Substitutions in a nanobody designed against TsaE

The surface that this nanobody covered lay mainly near the N-terminus of its target, the tRNA threonylcarbamoyladenosine biosynthesis protein TsaE from a Legionellales bacterium. It comprised a strand, a short loop and one face of the helix that follows. All structures, and all effects on binding, came from computation and not from experiment.

Target sequence: MTNTTYYVPDSDAMEALGASLVNACQTGSKVIFLYGNLGAGKTTLVRGFLRALGFKGSVKSPTFTVVESYEVNHQLIHHFDLYRLNDPEELEQLGIRDYLDEGNICFFEWPEKTQNNLPSPHLSCYIEILKNGRNVRIVNRPLA

Starting nanobody: EVQLVESGGGLVQAGGSLRLSCVASGITISNRFLAWYRQPPGNERDWVATIIDGYIQYADSVKGRFTVSRDNAKNTLYLQMNSLEPEDTATYYCWDGQSGIWGQGTLVTVSS

Predicted complex (target, then binder):
Amino acid sequence: MTNTTYYVPDSDAMEALGASLVNACQTGSKVIFLYGNLGAGKTTLVRGFLRALGFKGSVKSPTFTVVESYEVNHQLIHHFDLYRLNDPEELEQLGIRDYLDEGNICFFEWPEKTQNNLPSPHLSCYIEILKNGRNVRIVNRPLA
Amino acid sequence: EVQLVESGGGLVQAGGSLRLSCVASGITISNRFLAWYRQPPGNERDWVATIIDGYIQYADSVKGRFTVSRDNAKNTLYLQMNSLEPEDTATYYCWDGQSGIWGQGTLVTVSS
Repeated sequence: MTNTTYYVPDSDAMEALGASLVNACQTGSKVIFLYGNLGAGKTTLVRGFLRALGFKGSVKSPTFTVVESYEVNHQLIHHFDLYRLNDPEELEQLGIRDYLDEGNICFFEWPEKTQNNLPSPHLSCYIEILKNGRNVRIVNRPLA
Repeated sequence: EVQLVESGGGLVQAGGSLRLSCVASGITISNRFLAWYRQPPGNERDWVATIIDGYIQYADSVKGRFTVSRDNAKNTLYLQMNSLEPEDTATYYCWDGQSGIWGQGTLVTVSS
């Protein structure tokens, strides 16, 4: 397991950090967990990732829809916000297992809401709000 | 100890060019999360550009005019600034995203 910490002074730097994940997601398991309080920058990180692939539209957290899906450069990306989830059964009703099929990239905001209903992530990003920016710790699962 | 030292600032006429250098010590800059920022006189610090690994992103106001590069052999990050405008007048700072360290800055003045 590898662990890298970044100090991110603003949203532009957070988007750049998100964009850097594109190369890391080119092969293998593509499940990314995003931890952090409201306003920490989870969606900003996802926006940076999508912009790096060429997405031009608005990127907002799918708090009400639970999932928003994007197809960019023949890549499917699913962005989940689990904040409003009350019961693990809601994930099964959404058909979450189909989203987790091979080849898709899945970002999960608030993954702790699911307890143990998600697979192990390939990447976990822990975003902590600081006085003058953010601390982002990225934990990579070693390749098997 | 991480240190970043900017240089290359000065007075230049509008339409001119400058190249800023940020020499790093205590780290190896290859594949590192680095950025350029600027602080116009009397204003807050603005983001200019970021490089992390192979990815580079620019602020809209400088895109197409400024280019970031790094020379791993000299452990130096560059900012090539072309077609300079008076609005580019600022103190330019180099920043390392892994240590959180800022350089001391180098002043760029663009006269009309």

Residues were numbered sequentially along each chain, not by an antibody scheme. At the start, the nanobody's CDR3 ran along the target's Y6 to P9, its framework residues Y37 and W47 met the target's acidic D10 and D12, and CDR1 and CDR2 rested mostly on the helix from A13 to S20. Each candidate was made from the best design so far and compared with it. All substitutions were in the nanobody.

The first candidate combined I52F and S99D. I52, in CDR2, had packed against the target's Y6 and S20, while S99, in CDR3, only grazed Y7. The pair was expected to hurt binding badly and was discarded. No reliable complex emerged. A phenyl ring may have been too bulky between strand and helix, but the new negative charge could also have contributed.

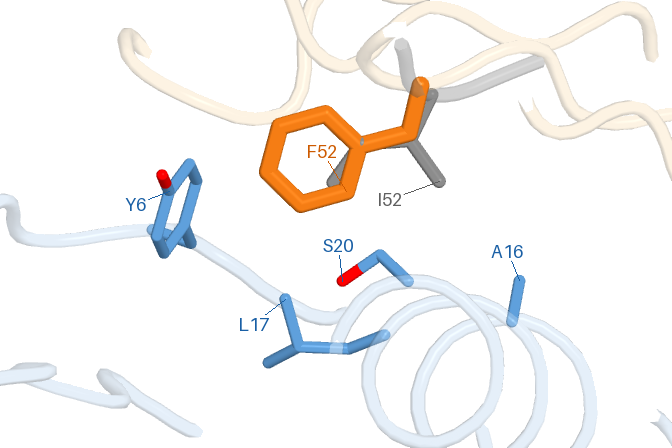
I52F beside target residues Y6, A16, L17 and S20, with the old side chain in gray, the new one in orange and the target's residues in blue. Each close-up shows one of several predicted models, with close polar atoms joined by dashes; a bond that most other predictions lack is treated as absent in the text.

G97E gave a side chain to a CDR3 glycine whose backbone was hydrogen-bonded to the backbone of the target's Y7. This was expected to hurt greatly, so the starting design stayed. The candidate could not be placed with confidence. Backbone pairing holds chains close together, and probably left little room for a long, charged glutamate.

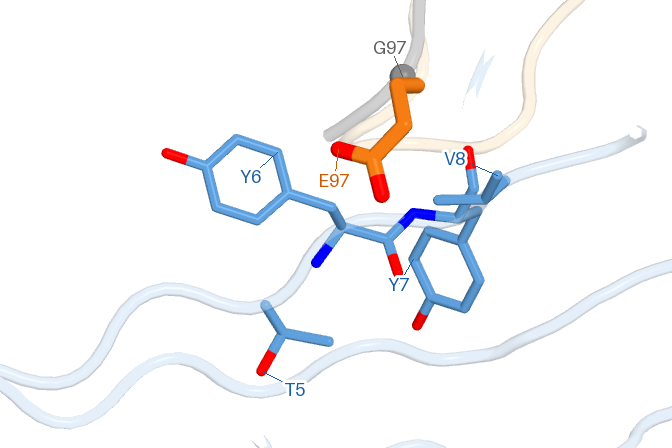
G97E, laid onto the earlier design's pose, with target residues T5, Y6, Y7 and V8.

G100A altered another CDR3 glycine, one that had only brushed the target's Y7. Predicted binding was about the same, and the substitution was not kept. The alanine did pack against Y7, but so small a contact apparently added little.

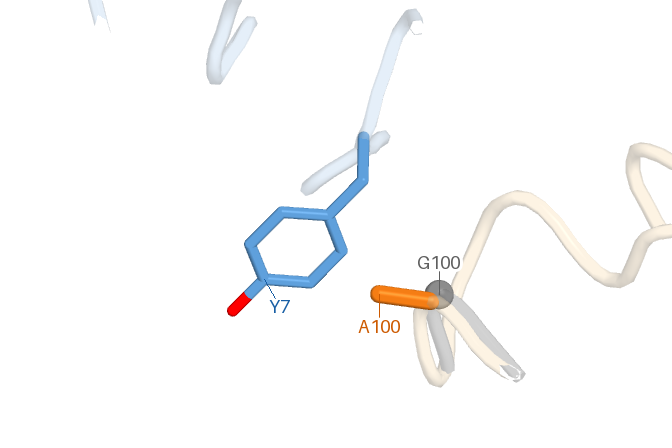
G100A beside the target's Y7.

Y55V and Q57K came together in CDR2. Y55 had rested on the target's A19 and A52, and Q57 lay just within reach of D12, E15 and A16. The combination was expected to help, and it became the best design so far. V55 sat against A19 and S20, while K57 packed on A16 and formed a salt bridge with E15. A positive charge plausibly suited this acidic end of the helix, although neither substitution was tested alone.

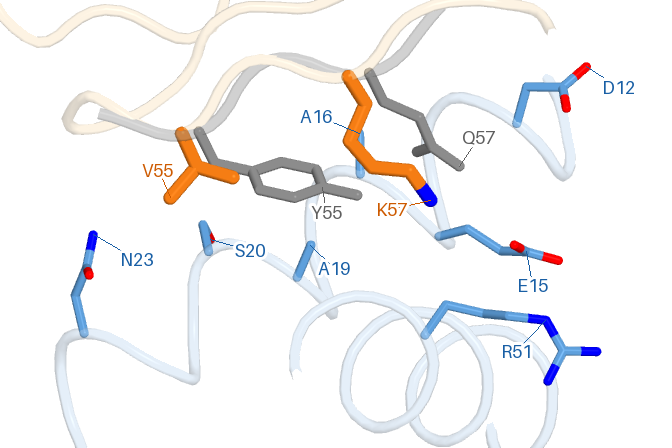
Y55V and Q57K with target residues including E15, A16, A19 and S20.

The next candidate carried F33M, G97S and G100A. F33, in CDR1, had packed against the target's Y6, A13 and L17, G97 paired with the Y7 backbone, and G100 skimmed the same tyrosine. Together they were expected to help, and all three were carried forward. M33 kept the phenylalanine's partners, S97 kept the backbone pairing while adding a side-chain hydrogen bond to the Y7 backbone, and A100 packed on Y7. Serine was presumably small enough to fit where glutamate had not, and flexible methionine may have settled well between strand and helix. Alanine alone had made no difference earlier, but the gain could not be assigned to any one substitution.

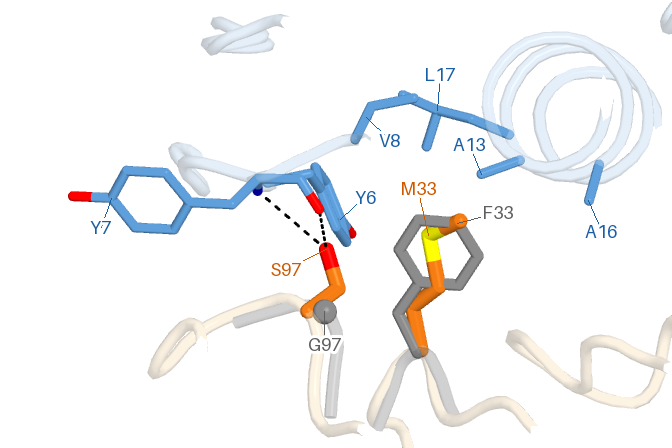
F33M and G97S with target residues including Y6, Y7, A13 and L17.

D53G removed the side chain of a CDR2 residue whose backbone was hydrogen-bonded to the target's N23. The modelled effect was to hurt binding severely, and aspartate was retained. G53 made no lasting contact with the target. Since glycine still has the backbone groups for such a bond, the cause may have been a looser or reshaped CDR2 loop.

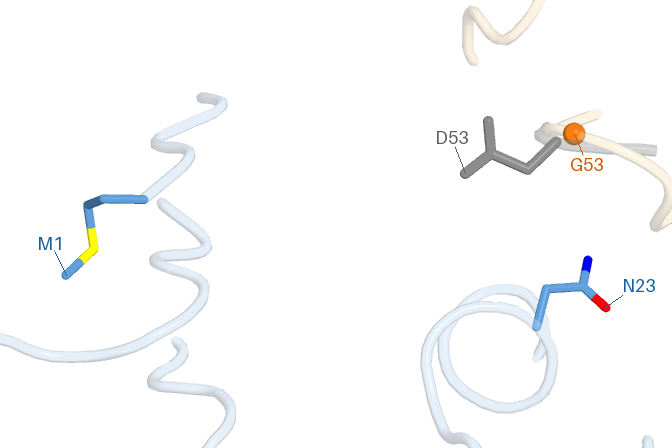
D53G with the target's M1 and N23.

S99A took the hydroxyl from the CDR3 serine that had made only glancing contact with the target's Y7. It was expected to help, giving a new best design so far. A99 had no steady partner on the target, so the contacts did not explain the gain. An effect on the shape of CDR3 was one possibility.

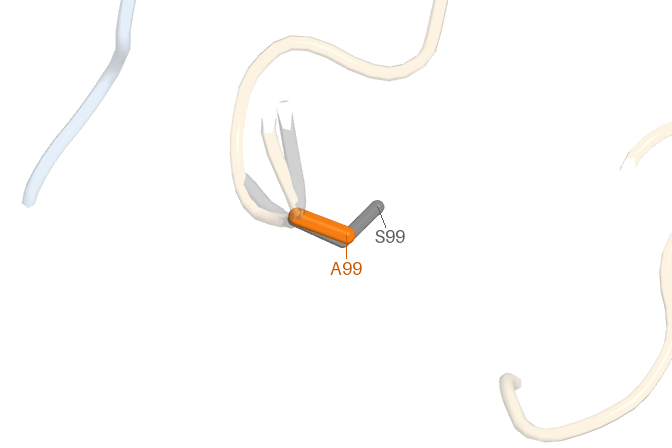
S99A, with no target residue close enough to be drawn.

D53E lengthened the acidic CDR2 residue whose backbone bonded to the target's N23. This was expected neither to help nor to hurt appreciably, and it was not adopted. E53, like G53, lost steady contact with the target. The N23 bond therefore seemed dispensable, which supported the idea that glycine had disturbed the loop itself.

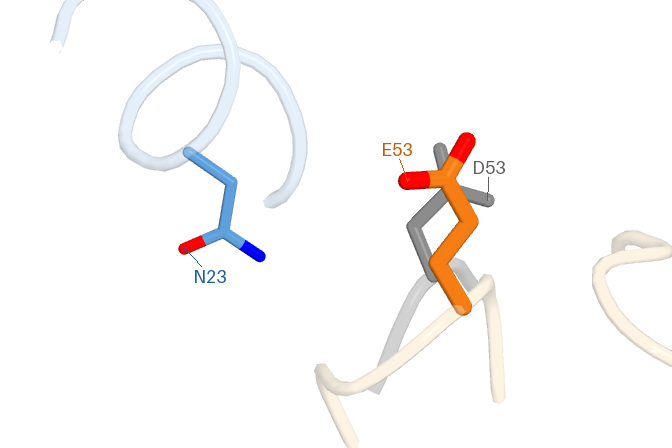
D53E beside the target's N23.

M33W put the largest aromatic side chain where the CDR1 methionine had lain against the target's Y6, A13 and L17. A large loss of binding was predicted, and M33 stayed. No dependable binding arrangement was found. The site had accepted phenylalanine, so tryptophan's double ring probably exceeded the available space.

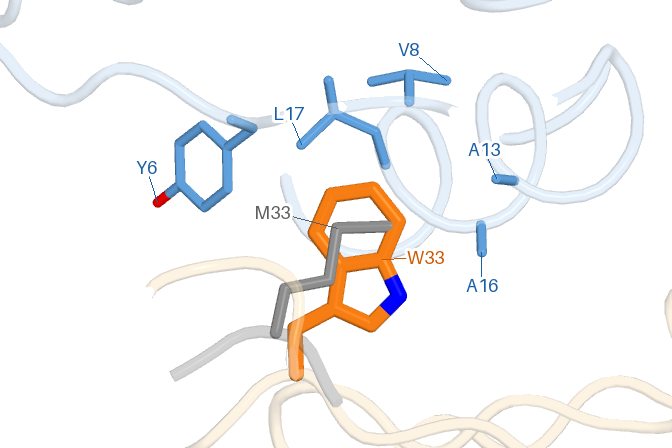
M33W with target residues Y6, V8, A13, A16 and L17.

A100V enlarged the CDR3 alanine that rested on the target's Y7. The candidate was rejected because valine was expected to hurt considerably. V100 still packed on Y7, and the nanobody's K57 gained a packing contact with the target's E15, so the contacts offered no clear explanation. Branching next to the backbone may have strained a loop position that accommodated glycine and alanine.

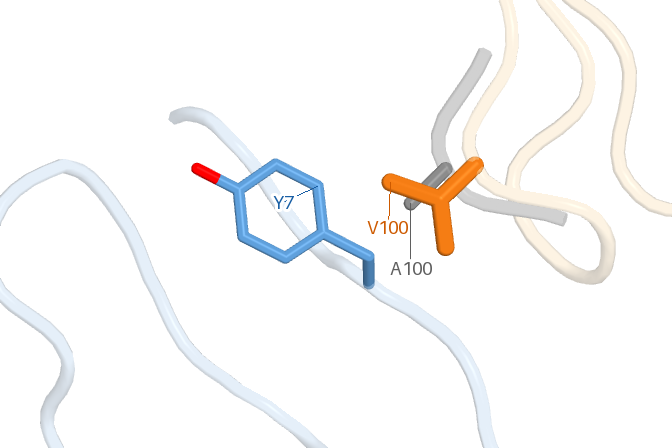
A100V beside the target's Y7.

T50K, I52M and S97N were tried together. In CDR2, T50 had touched the target's A16 and I52 its Y6 and S20, while S97 in CDR3 bonded to the Y7 backbone. The set was expected to hurt markedly and was dropped. Its position on the target was uncertain. Lysine against a small nonpolar residue, or asparagine crowding the strand, could have been responsible, and methionine could not be excluded.

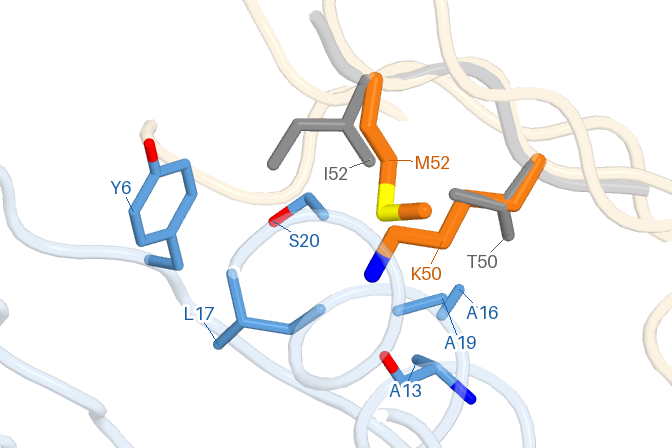
I52M and T50K, laid onto the earlier design's pose, with target residues including Y6, A16 and S20.

Another candidate joined M33P, D53S and K57L. M33 had contacted the target's Y6, A13 and L17, the D53 backbone had bonded to N23, and K57 had leaned on A16, its salt bridge no longer evident. These were expected to hurt a great deal, and none was kept. The complex could not be modelled with confidence. Proline restricts the backbone and lacks an amide hydrogen, so it may have distorted CDR1, though its effect was not separable from the CDR2 changes.

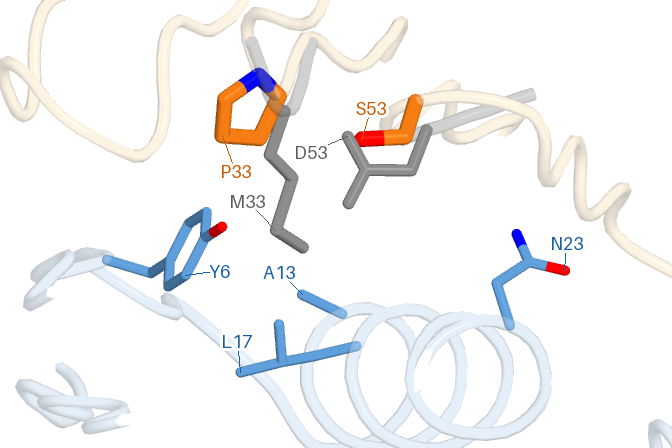
M33P and D53S, laid onto the earlier design's pose, with target residues Y6, A13, L17 and N23.

M33A and V55Y shortened the CDR1 side chain that met the target's Y6, A13 and L17, and restored tyrosine where the CDR2 valine touched A19. Binding was expected to change little, leaving the best design so far in place. A33 reached only Y6, and Y55 covered A19 and S20. The nanobody's I52 traded Y6 for L17, and D53 lost its bond to N23. This repacking may have compensated for the smaller residue at position 33.

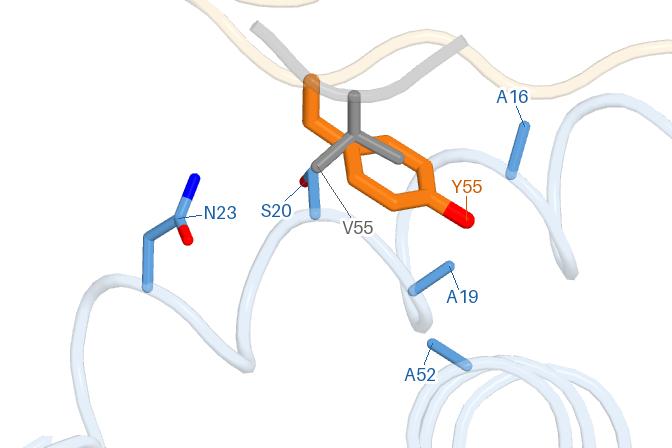
V55Y with target residues A16, A19, S20, N23 and A52.

S97I replaced the CDR3 serine that bonded to the target's Y7 backbone through both its own backbone and its hydroxyl. Isoleucine was expected to hurt substantially, so serine remained. No convincing complex was obtained. Glycine had worked without a hydroxyl, and charged glutamate had fared as poorly as nonpolar isoleucine, making size the likeliest limit.

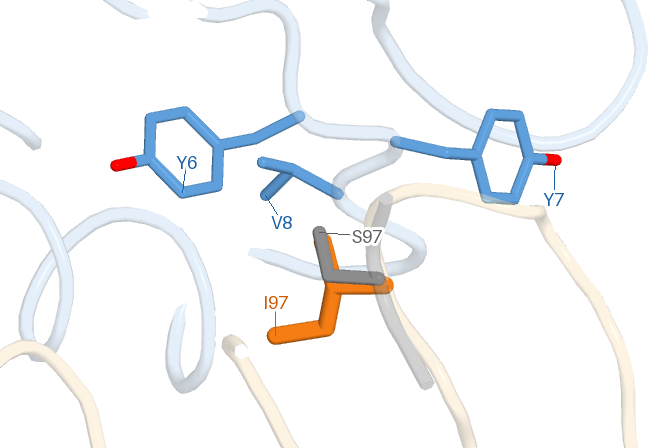
S97I, laid onto the earlier design's pose, with target residues Y6, Y7 and V8.

M33F, I52V and V55F formed the next candidate. M33 had packed on the target's Y6, A13 and L17, I52 on Y6 and S20, and V55 on A19. The three were expected to hurt sharply and were set aside. F33 kept the same partners and F55 reached A19 and A52, but V52 held only S20. Aromatic residues had been tolerated at positions 33 and 55, which cast suspicion on the shorter valine, perhaps unable to fill the space between strand and helix. It was not tested alone, however.

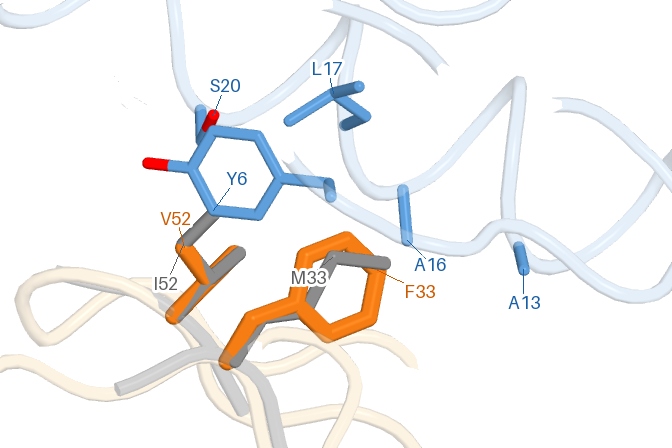
M33F and I52V with target residues Y6, A13, A16, L17 and S20.

I52Y, D53E and S97R changed the CDR2 residues that met the target's Y6, S20 and N23, along with the CDR3 serine paired with Y7. Predicted binding fell steeply, and the candidate was discarded. It had no well-defined placement. D53E alone had been neutral, so crowding by tyrosine, arginine or both was the more probable cause.

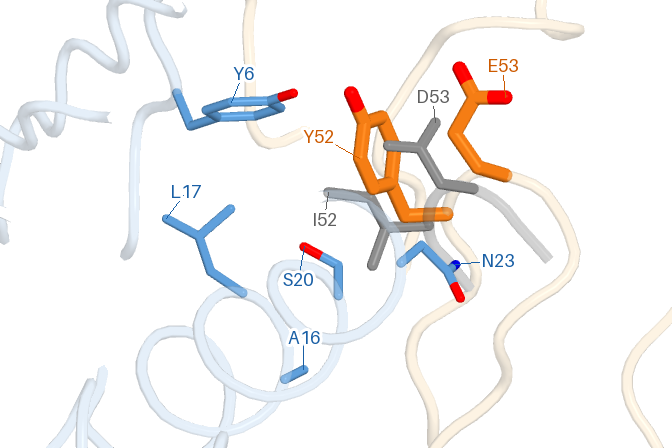
I52Y and D53E, laid onto the earlier design's pose, with target residues including Y6, S20 and N23.

M33L, V55Y and W95Q touched all three CDRs. M33 had lain on the target's Y6, A13 and L17, V55 on A19, and W95 in CDR3 on Y7 and P9. This combination was expected to hurt heavily and was not retained. L33 lost A13, Y55 touched A52 instead of A19, and Q95 scarcely reached Y7. Elsewhere in the nanobody, D53 lost its bond to N23, while S97 and W102 gained contacts with the target's Y6 and P9, respectively. Losing tryptophan's broad surface against the tyrosine and proline rings was a plausible cause, though not an isolated one.

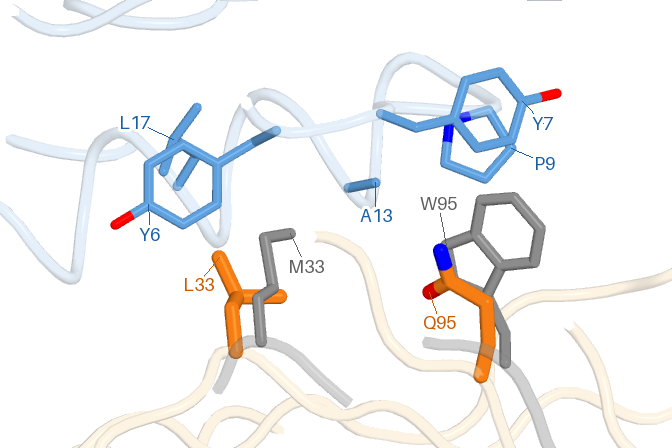
M33L and W95Q with target residues Y6, Y7, P9, A13 and L17.

The best design overall carried F33M, Y55V, Q57K, G97S, S99A and G100A. It was predicted to bind far better than the starting nanobody, and its interface was modelled with confidence.

Final nanobody: EVQLVESGGGLVQAGGSLRLSCVASGITISNRMLAWYRQPPGNERDWVATIIDGVIKYADSVKGRFTVSRDNAKNTLYLQMNSLEPEDTATYYCWDSQAAIWGQGTLVTVSS

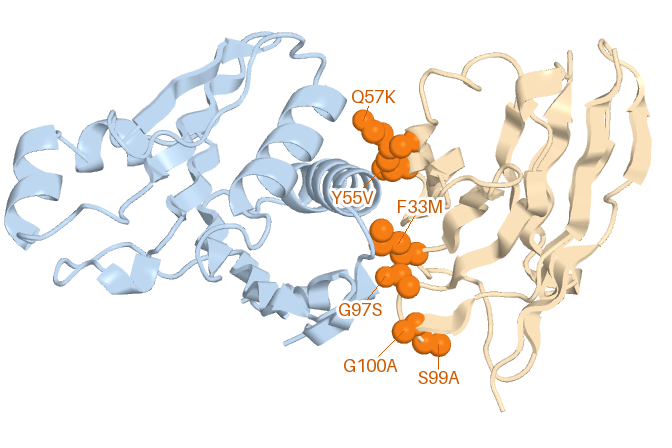
The whole final complex, with the target in pale blue, the nanobody in pale orange and side chains that differ from the start as orange spheres.

The predictions favored a binder that paired closely with the target's strand and covered the adjoining helix with modest side chains. Along the strand, this meant a very small residue at nanobody position 97, with serine bonding to the Y7 backbone, alanine at 99, alanine or glycine at 100, and probably tryptophan at 95 against Y7 and P9. Between strand and helix, the favored design placed nonpolar M33 and I52 against the target's Y6, with M33 also reaching A13 and L17, and I52 reaching S20. On the helix, T50 and K57 covered A16 and V55 covered A19, although position 55 also accepted tyrosine. The nanobody's Y37, W47 and Q98 met the target's D10, D12 and T4/Y6, respectively, but were never varied. The predictions argued against large side chains at 97, tryptophan at 33, valine at 100 and glycine at 53. Every candidate that replaced I52 also fared poorly, though always in the company of other substitutions.